The target was the ArnR1-like winged helix-turn-helix domain-containing protein from Sulfodiicoccus acidiphilus.

Target sequence: MALMKYRRRTRLEIVKAILSTCKEGKSKTRIMRETNLNFRLTRRWVRRLVELKALNEFQGKYYTTDIGLEMLNKINEYELVRKAYRQIEMEIYDEIGSSKKVKRKLQQKN

Starting minibinder sequence: MKVTSYDVAKAVKEHFEGQEFTLEEVREFIREFLEENGNDPELAELYETLDDEELREFIDMLKDL

Every structure and effect reported here came from a model's prediction of the interface, and none was measured.

Round 1 made the binder replacements K2R, in a loop, and E54K and E57R, in helix 4. The starting design, the first parent sequence, had no reliable placement on the target, so the old residues had no assignable contacts. Predicted affinity decreased, and the changes were dropped. The variant had no reliable placement either, leaving the cause unclear.

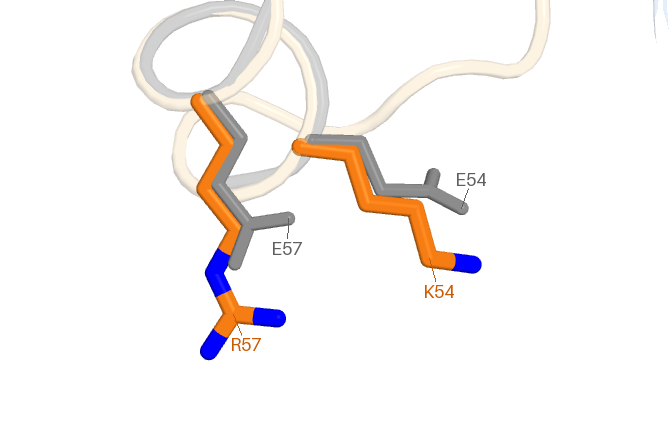
E54K and E57R, with the old binder overlaid on the new pose, old side chains gray and new ones orange; target residues, blue in the close-ups, are too distant to appear. Throughout, dashed lines are the polar contacts of just the one model drawn; the text goes by what most predictions agree on, which may be fewer bonds.

Round 2 combined E32D in helix 2 with L50F in a loop, again with no known contacts to lose. The pair was computed to be unfavorable and was discarded. The binding mode remained unresolved and offered no explanation.

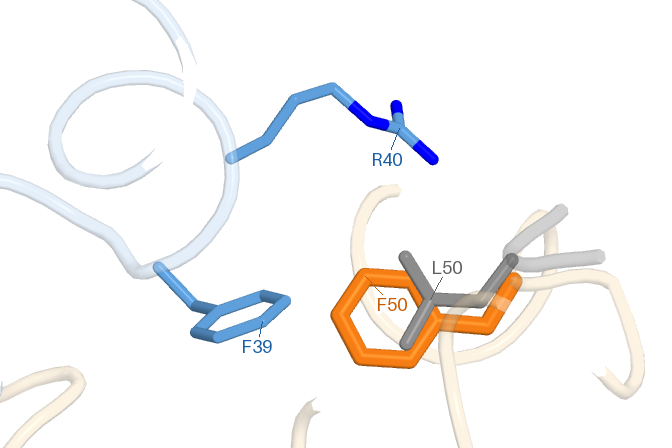
L50F with the target's Phe39 and Arg40.

Round 3 tested L46D in helix 3, where the leucine had no established partner. Predicted affinity increased, and this became the parent sequence. The binder now took up a defined position, with Asp46 packing against and hydrogen bonding to the target's Asn38. A carboxylate can accept a hydrogen bond from an asparagine amide, which leucine cannot, and this probably helped locate the binder.

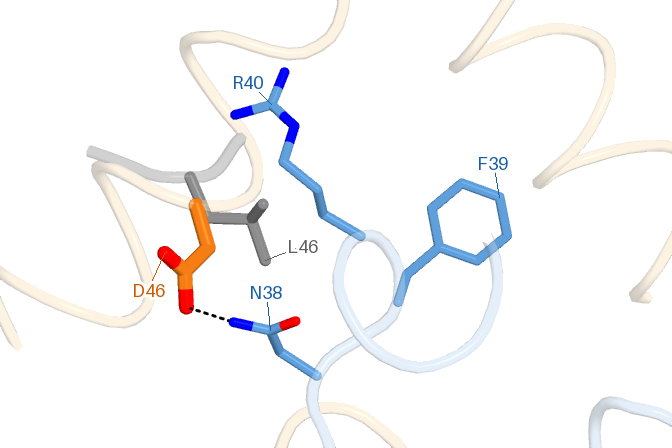
L46D with the target's Asn38, Phe39 and Arg40.

In round 4, E54L replaced a helix 4 glutamate that formed salt bridges with the target's Arg40 and Arg43 and packed against the latter. Predicted affinity was higher, and the replacement was kept. Leu54 retained only the packing on Arg43, while the binder's Ser5 lost a hydrogen bond to the target's Phe39 backbone and its Tyr6 left the target's Met32. Nonpolar contact with the arginine's long side chain may have been worth more than exposed salt bridges.

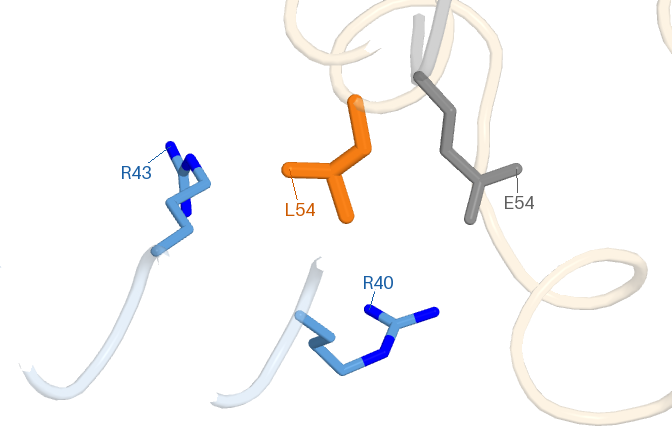
E54L with the target's Arg40 and Arg43.

Round 5 brought together K2R, S5F and D46Y. Lys2 had no consistent partner, whereas Ser5 in helix 1 and Asp46 both rested on the target's Asn38, Asp46 with a hydrogen bond. Predicted affinity decreased sharply, and the parent sequence stayed. The model could no longer place the binder reliably. Two aromatic rings may have crowded Asn38, though no replacement was tested alone.

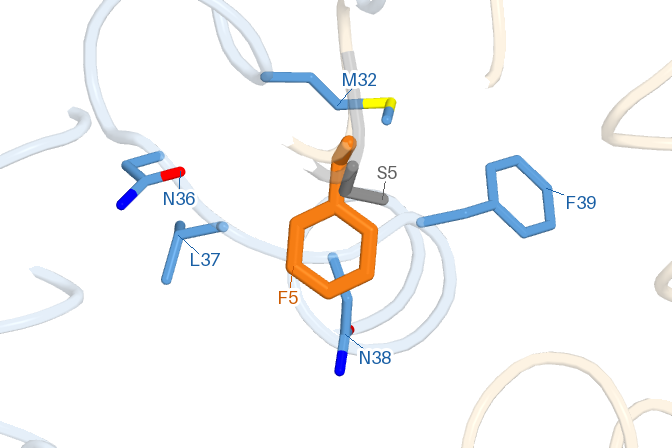
S5F, overlaid on the earlier pose, near the target's Leu37, Asn38 and Phe39.

Round 6 paired M61W in helix 4 with L65I at the C-terminus. Met61 lay against the target's Lys28, Thr29, Met32 and Phe39, and Leu65 against Thr29. The pair was computed to be favorable and was carried forward. Trp61 gave up Met32 but kept the other partners and reached the target's Thr42 and Arg43, while Ile65 stayed on Thr29. The binder's Tyr6, Glu57 and Asp64 gained packing on the target's Met32, Phe39 and Thr29, respectively. The broad indole plausibly filled this surface better, although its effect was not separated from that of Ile65.

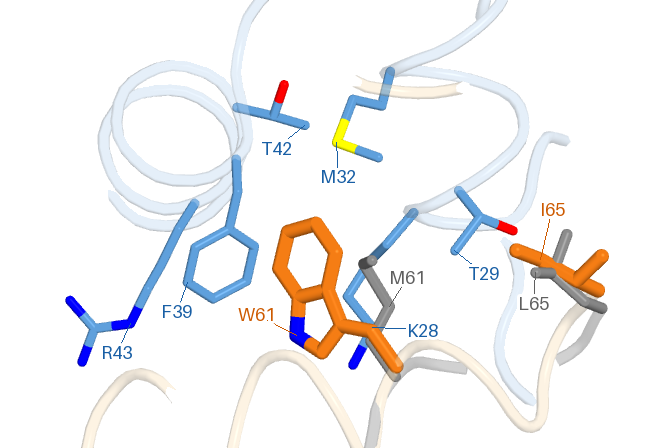
M61W and L65I with the target's Lys28, Thr29, Met32, Phe39, Thr42 and Arg43.

Round 7 made the single replacement D64Y, at a helix 4 aspartate touching the target's Ser27 and Thr29. Predicted affinity was much lower, and the tyrosine was rejected. No dependable pose remained, suggesting that a bulky, uncharged ring suited this polar spot poorly.

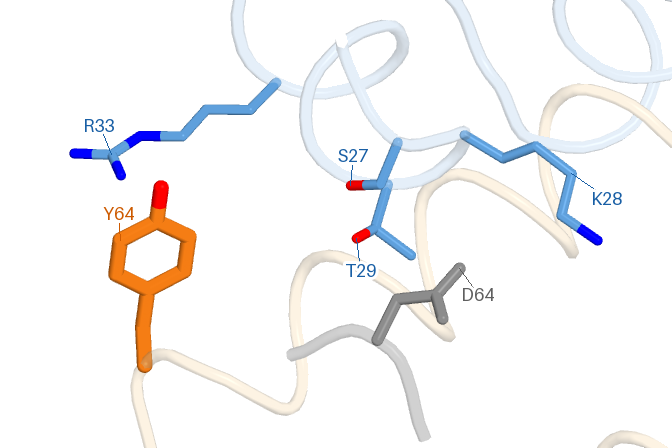
D64Y, overlaid on the earlier pose, near the target's Ser27, Lys28 and Thr29.

Round 8 changed the same aspartate, with its contacts to Ser27 and Thr29, through D64A. Predicted affinity decreased, so Asp64 stayed. Ala64 only grazed the target's Thr29, and the binder's Tyr6 lost its packing on Thr29 and Met32. Since a small neutral side chain also fell short, bulk alone was unlikely to explain this position; the carboxylate probably mattered.

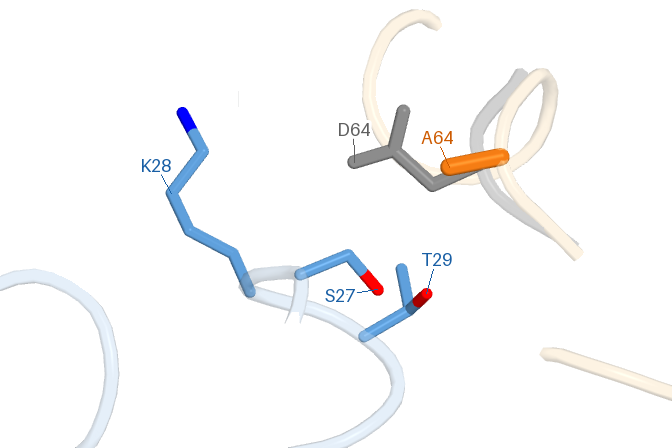
D64A with the target's Ser27, Lys28 and Thr29.

Round 9 introduced S5V and Y6V in helix 1. Ser5 sat against the target's Asn38, and Tyr6 spanned its Thr29, Met32 and Arg33. The combination was computed to be strongly unfavorable and was dropped. The binder's position became uncertain. Valine lacks the reach of tyrosine, and adjacent β-branched residues may also have weakened the helix.

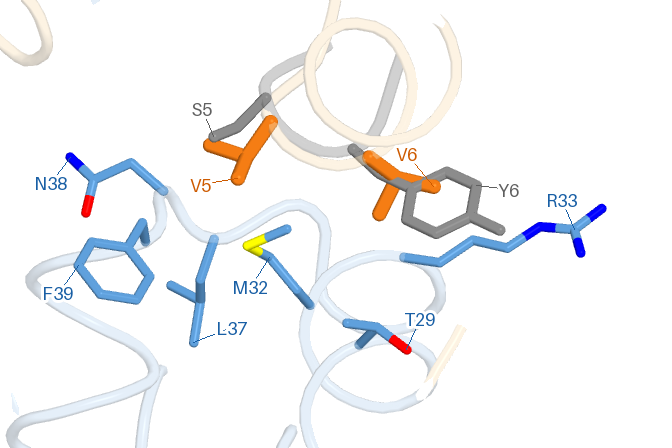
S5V and Y6V, overlaid on the earlier pose, near the target's Thr29, Met32, Arg33 and Asn38.

Round 10 combined E28Q, at a helix 2 position with no regular target contact, and D64E, at the aspartate beside the target's Ser27 and Thr29. Predicted affinity increased, and both entered the parent sequence. Gln28 stayed off the interface. Glu64 hydrogen bonded to the target's Ser27 and Thr29 and to the backbone of Lys28 and Thr29, packed on those two, and formed a salt bridge with Lys28. The binder's Leu54 also gained contact with the target's Phe39. An extra methylene probably brought the carboxylate within reach of these donors, though a contribution from Gln28 could not be excluded.

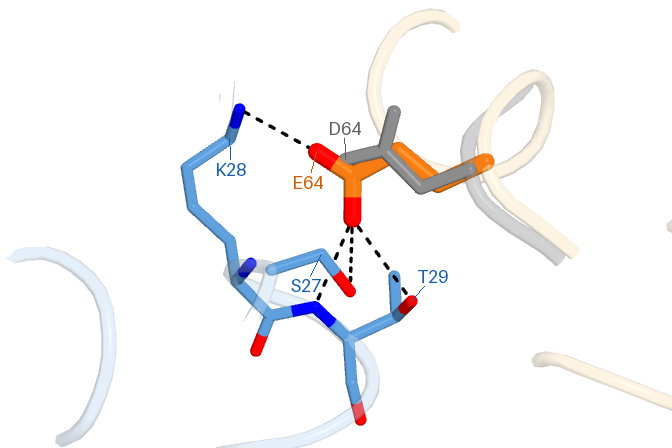
D64E with the target's Ser27, Lys28 and Thr29.

Round 11 tried S5T and E57D. Ser5 touched the target's Asn38, while Glu57 in helix 4 packed on Phe39 and Arg43 and formed a salt bridge with the arginine. Predicted affinity fell steeply, and neither was kept. The model found no convincing arrangement for the complex. The shorter acid may have fallen short of Arg43, or threonine's added methyl may have crowded Asn38.

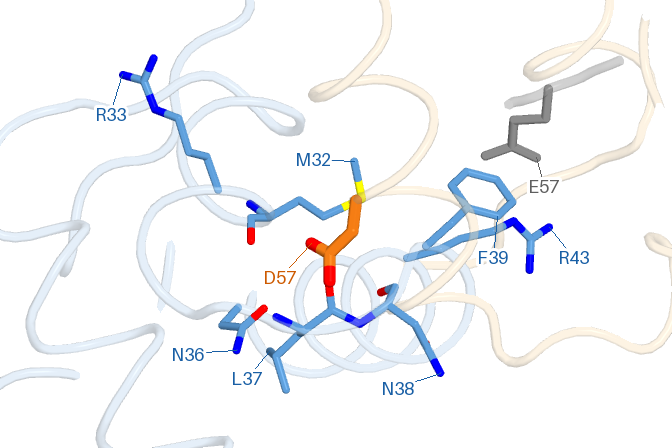
E57D, overlaid on the earlier pose, near the target's Phe39 and Arg43.

In round 12, L50S replaced the loop leucine lying against the target's Phe39. This was computed to be highly unfavorable, and Leu50 was retained. The binder no longer settled into a reliable pose. A small polar serine probably left the phenyl ring poorly covered, and may also have loosened the binder's own packing.

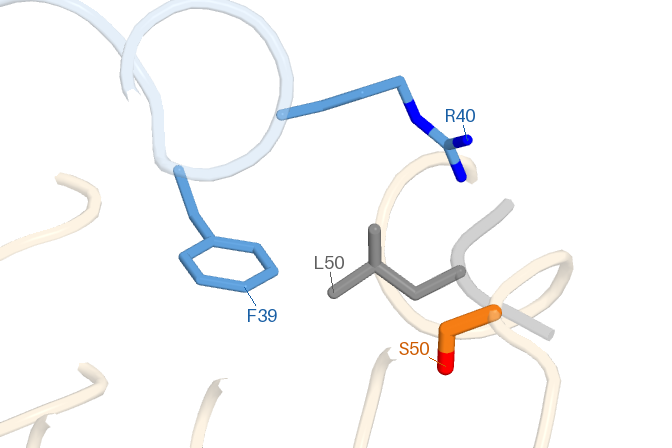
L50S with the target's Phe39 and Arg40.

Round 13 tested E32D alone, at a helix 2 glutamate with no lasting target contact. Predicted affinity was essentially unchanged, and the parent sequence stood. Asp32 also stayed clear of the target. This hinted that L50F had caused the decrease in round 2, although that round used a different, poorly placed parent sequence.

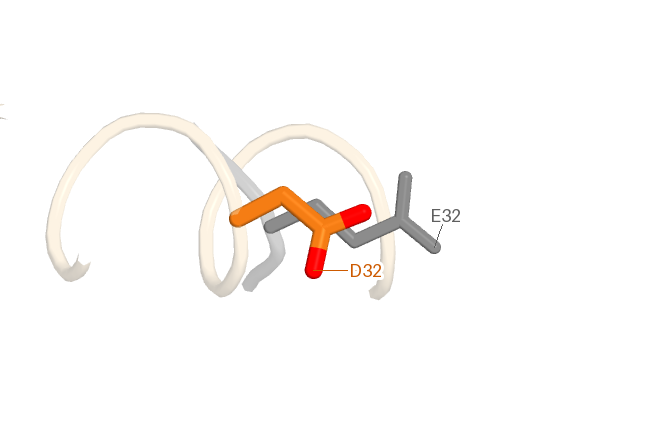
E32D, with no target residue near enough to be drawn.

Round 14 made the replacements T4N, F58Y and E64F. Thr4, in a loop, brushed the target's Asn36, Phe58 in helix 4 packed on its Phe39, and Glu64 held the polar network at Ser27, Lys28 and Thr29. Predicted affinity was far lower, and the set was discarded. No trustworthy pose emerged. Phenylalanine could not supply the glutamate's hydrogen bonds or charge, consistent with round 7, but the other replacements may have added to the loss.

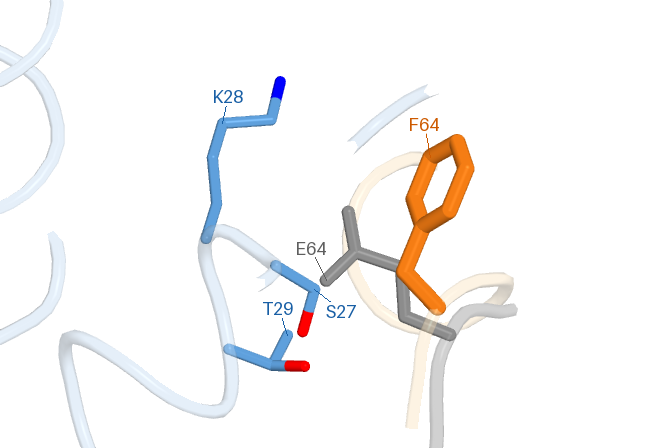
E64F with the target's Ser27, Lys28 and Thr29.

Round 15 paired E42R in helix 3 with E57I. Glu42 had no steady partner, and Glu57 contacted the target's Phe39 and Arg43, the latter through a salt bridge. Predicted affinity decreased greatly, and the parent sequence was kept. Ile57 preserved the packing without the salt bridge. Arg42 touched the target's Tyr6 but came close to its Arg8, and the binder's Thr4 gained packing on the target's Asn36. Lost attraction and new repulsion were both plausible causes, as the pair removed two acids and added a base facing a basic target.

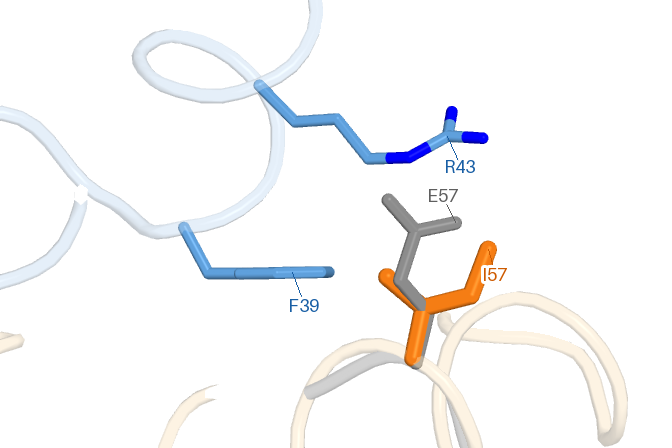
E57I with the target's Phe39 and Arg43.

Round 16 applied L50I, L54I and F58A to three residues that all packed on the target's Phe39, with Leu54 also touching Arg43. The set was computed to be very unfavorable and was not adopted. The binding mode became ill defined. Removing a ring and shifting the branch point of both leucines probably disrupted the fit around Phe39, with the individual shares unknown.

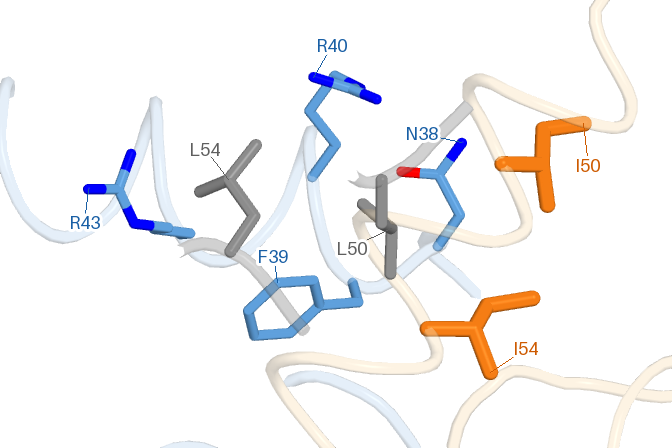
L50I and L54I, overlaid on the earlier pose, near the target's Phe39, Arg40 and Arg43.

Round 17 examined L54F alone, at the leucine contacting the target's Phe39 and Arg43. Predicted affinity was much lower, so Leu54 remained. The variant could not be placed with confidence. Hydrophobicity alone was apparently insufficient here, and the rigid ring was probably too large for the space leucine occupied.

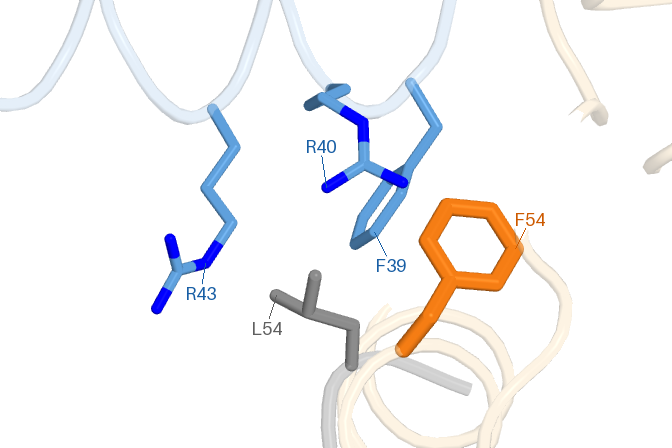
L54F, overlaid on the earlier pose, near the target's Phe39, Arg40 and Arg43.

Round 18 combined K2P and Q19R, at loop positions without steady target contacts, with T49S in helix 3. Thr49 hydrogen bonded to the target's Arg40 through both backbone and side chain. Predicted affinity increased, and all three joined the parent sequence. Ser49 preserved both interactions, Pro2 and Arg19 stayed off the interface, and the binder's Thr4 packed more fully on the target's Asn36. Proline may have stiffened the N-terminus, but the contacts did little to explain the gain.

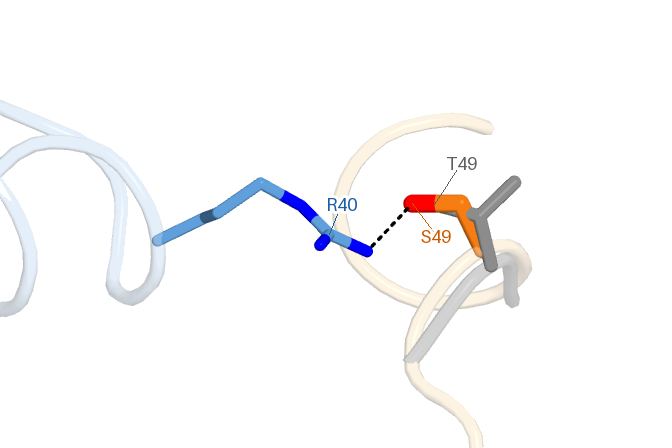
T49S with the target's Arg40.

Round 19 introduced V3W, T4H and S49W. The backbone of Val3, in the N-terminal loop, hydrogen bonded to the target's Lys5, Thr4 packed on Asn36, and Ser49 hydrogen bonded to Arg40. Predicted affinity dropped markedly, and the replacements were rejected. His4 kept the packing and added a hydrogen bond to Asn36, but neither tryptophan held a steady contact. The binder's Tyr6 also left the target's Thr29 and Met32, and Leu54 left Phe39. These losses probably outweighed the new bond.

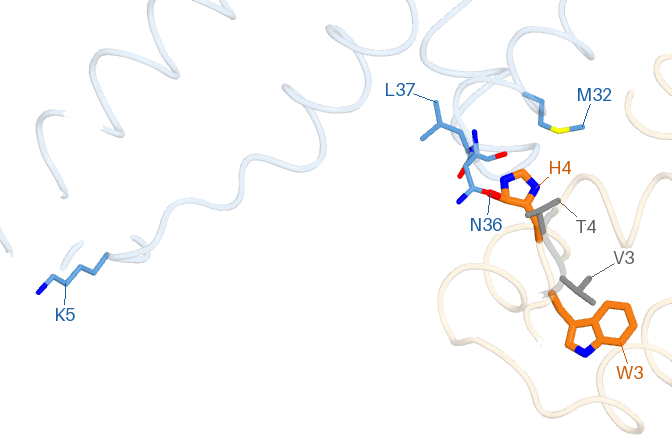
V3W and T4H with the target's Lys5, Met32, Asn36 and Leu37.

The best design was that of round 18, carrying K2P, Q19R, E28Q, L46D, T49S, E54L, M61W, D64E and L65I. Its predicted affinity was far higher than that of the starting design, and its interface was modelled with confidence.

Final sequence: MPVTSYDVAKAVKEHFEGREFTLEEVRQFIREFLEENGNDPELAEDYESLDDELLREFIDWLKEI

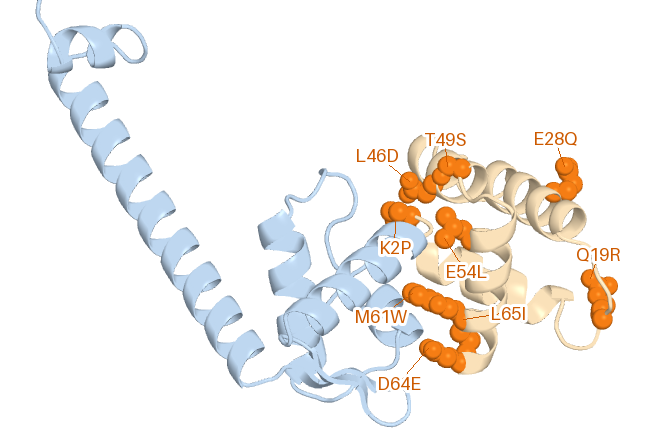
The final complex, with the target pale blue, the binder pale orange and side chains that differ from the start as orange spheres.

The predictions favored a closely fitted nonpolar cluster around the target's Phe39, formed by the binder's Leu50, Leu54, Phe58 and Trp61, with Tyr6 covering the target's Thr29, Met32 and Arg33. Single replacements supported leucine at binder positions 50 and 54, while the support for tryptophan at 61 came from a paired change.

Around this cluster they favored acids and small polar groups on the binder: Asp46 and Ser5 at the target's Asn38, Ser49 at Arg40, Glu57 at Arg43, and Glu64 at Ser27, Lys28 and Thr29. The binder's Asp40 also formed a salt bridge with the target's Lys5, but was never varied.

They disfavored serine at binder position 50, phenylalanine at 54, and tyrosine or alanine at 64. On the weaker evidence of combined replacements, they also argued against enlarging Ser5, shrinking Tyr6 or Phe58, shortening or neutralizing Glu57, putting large rings at 46 or 49, and bringing positive charge near the target's arginines.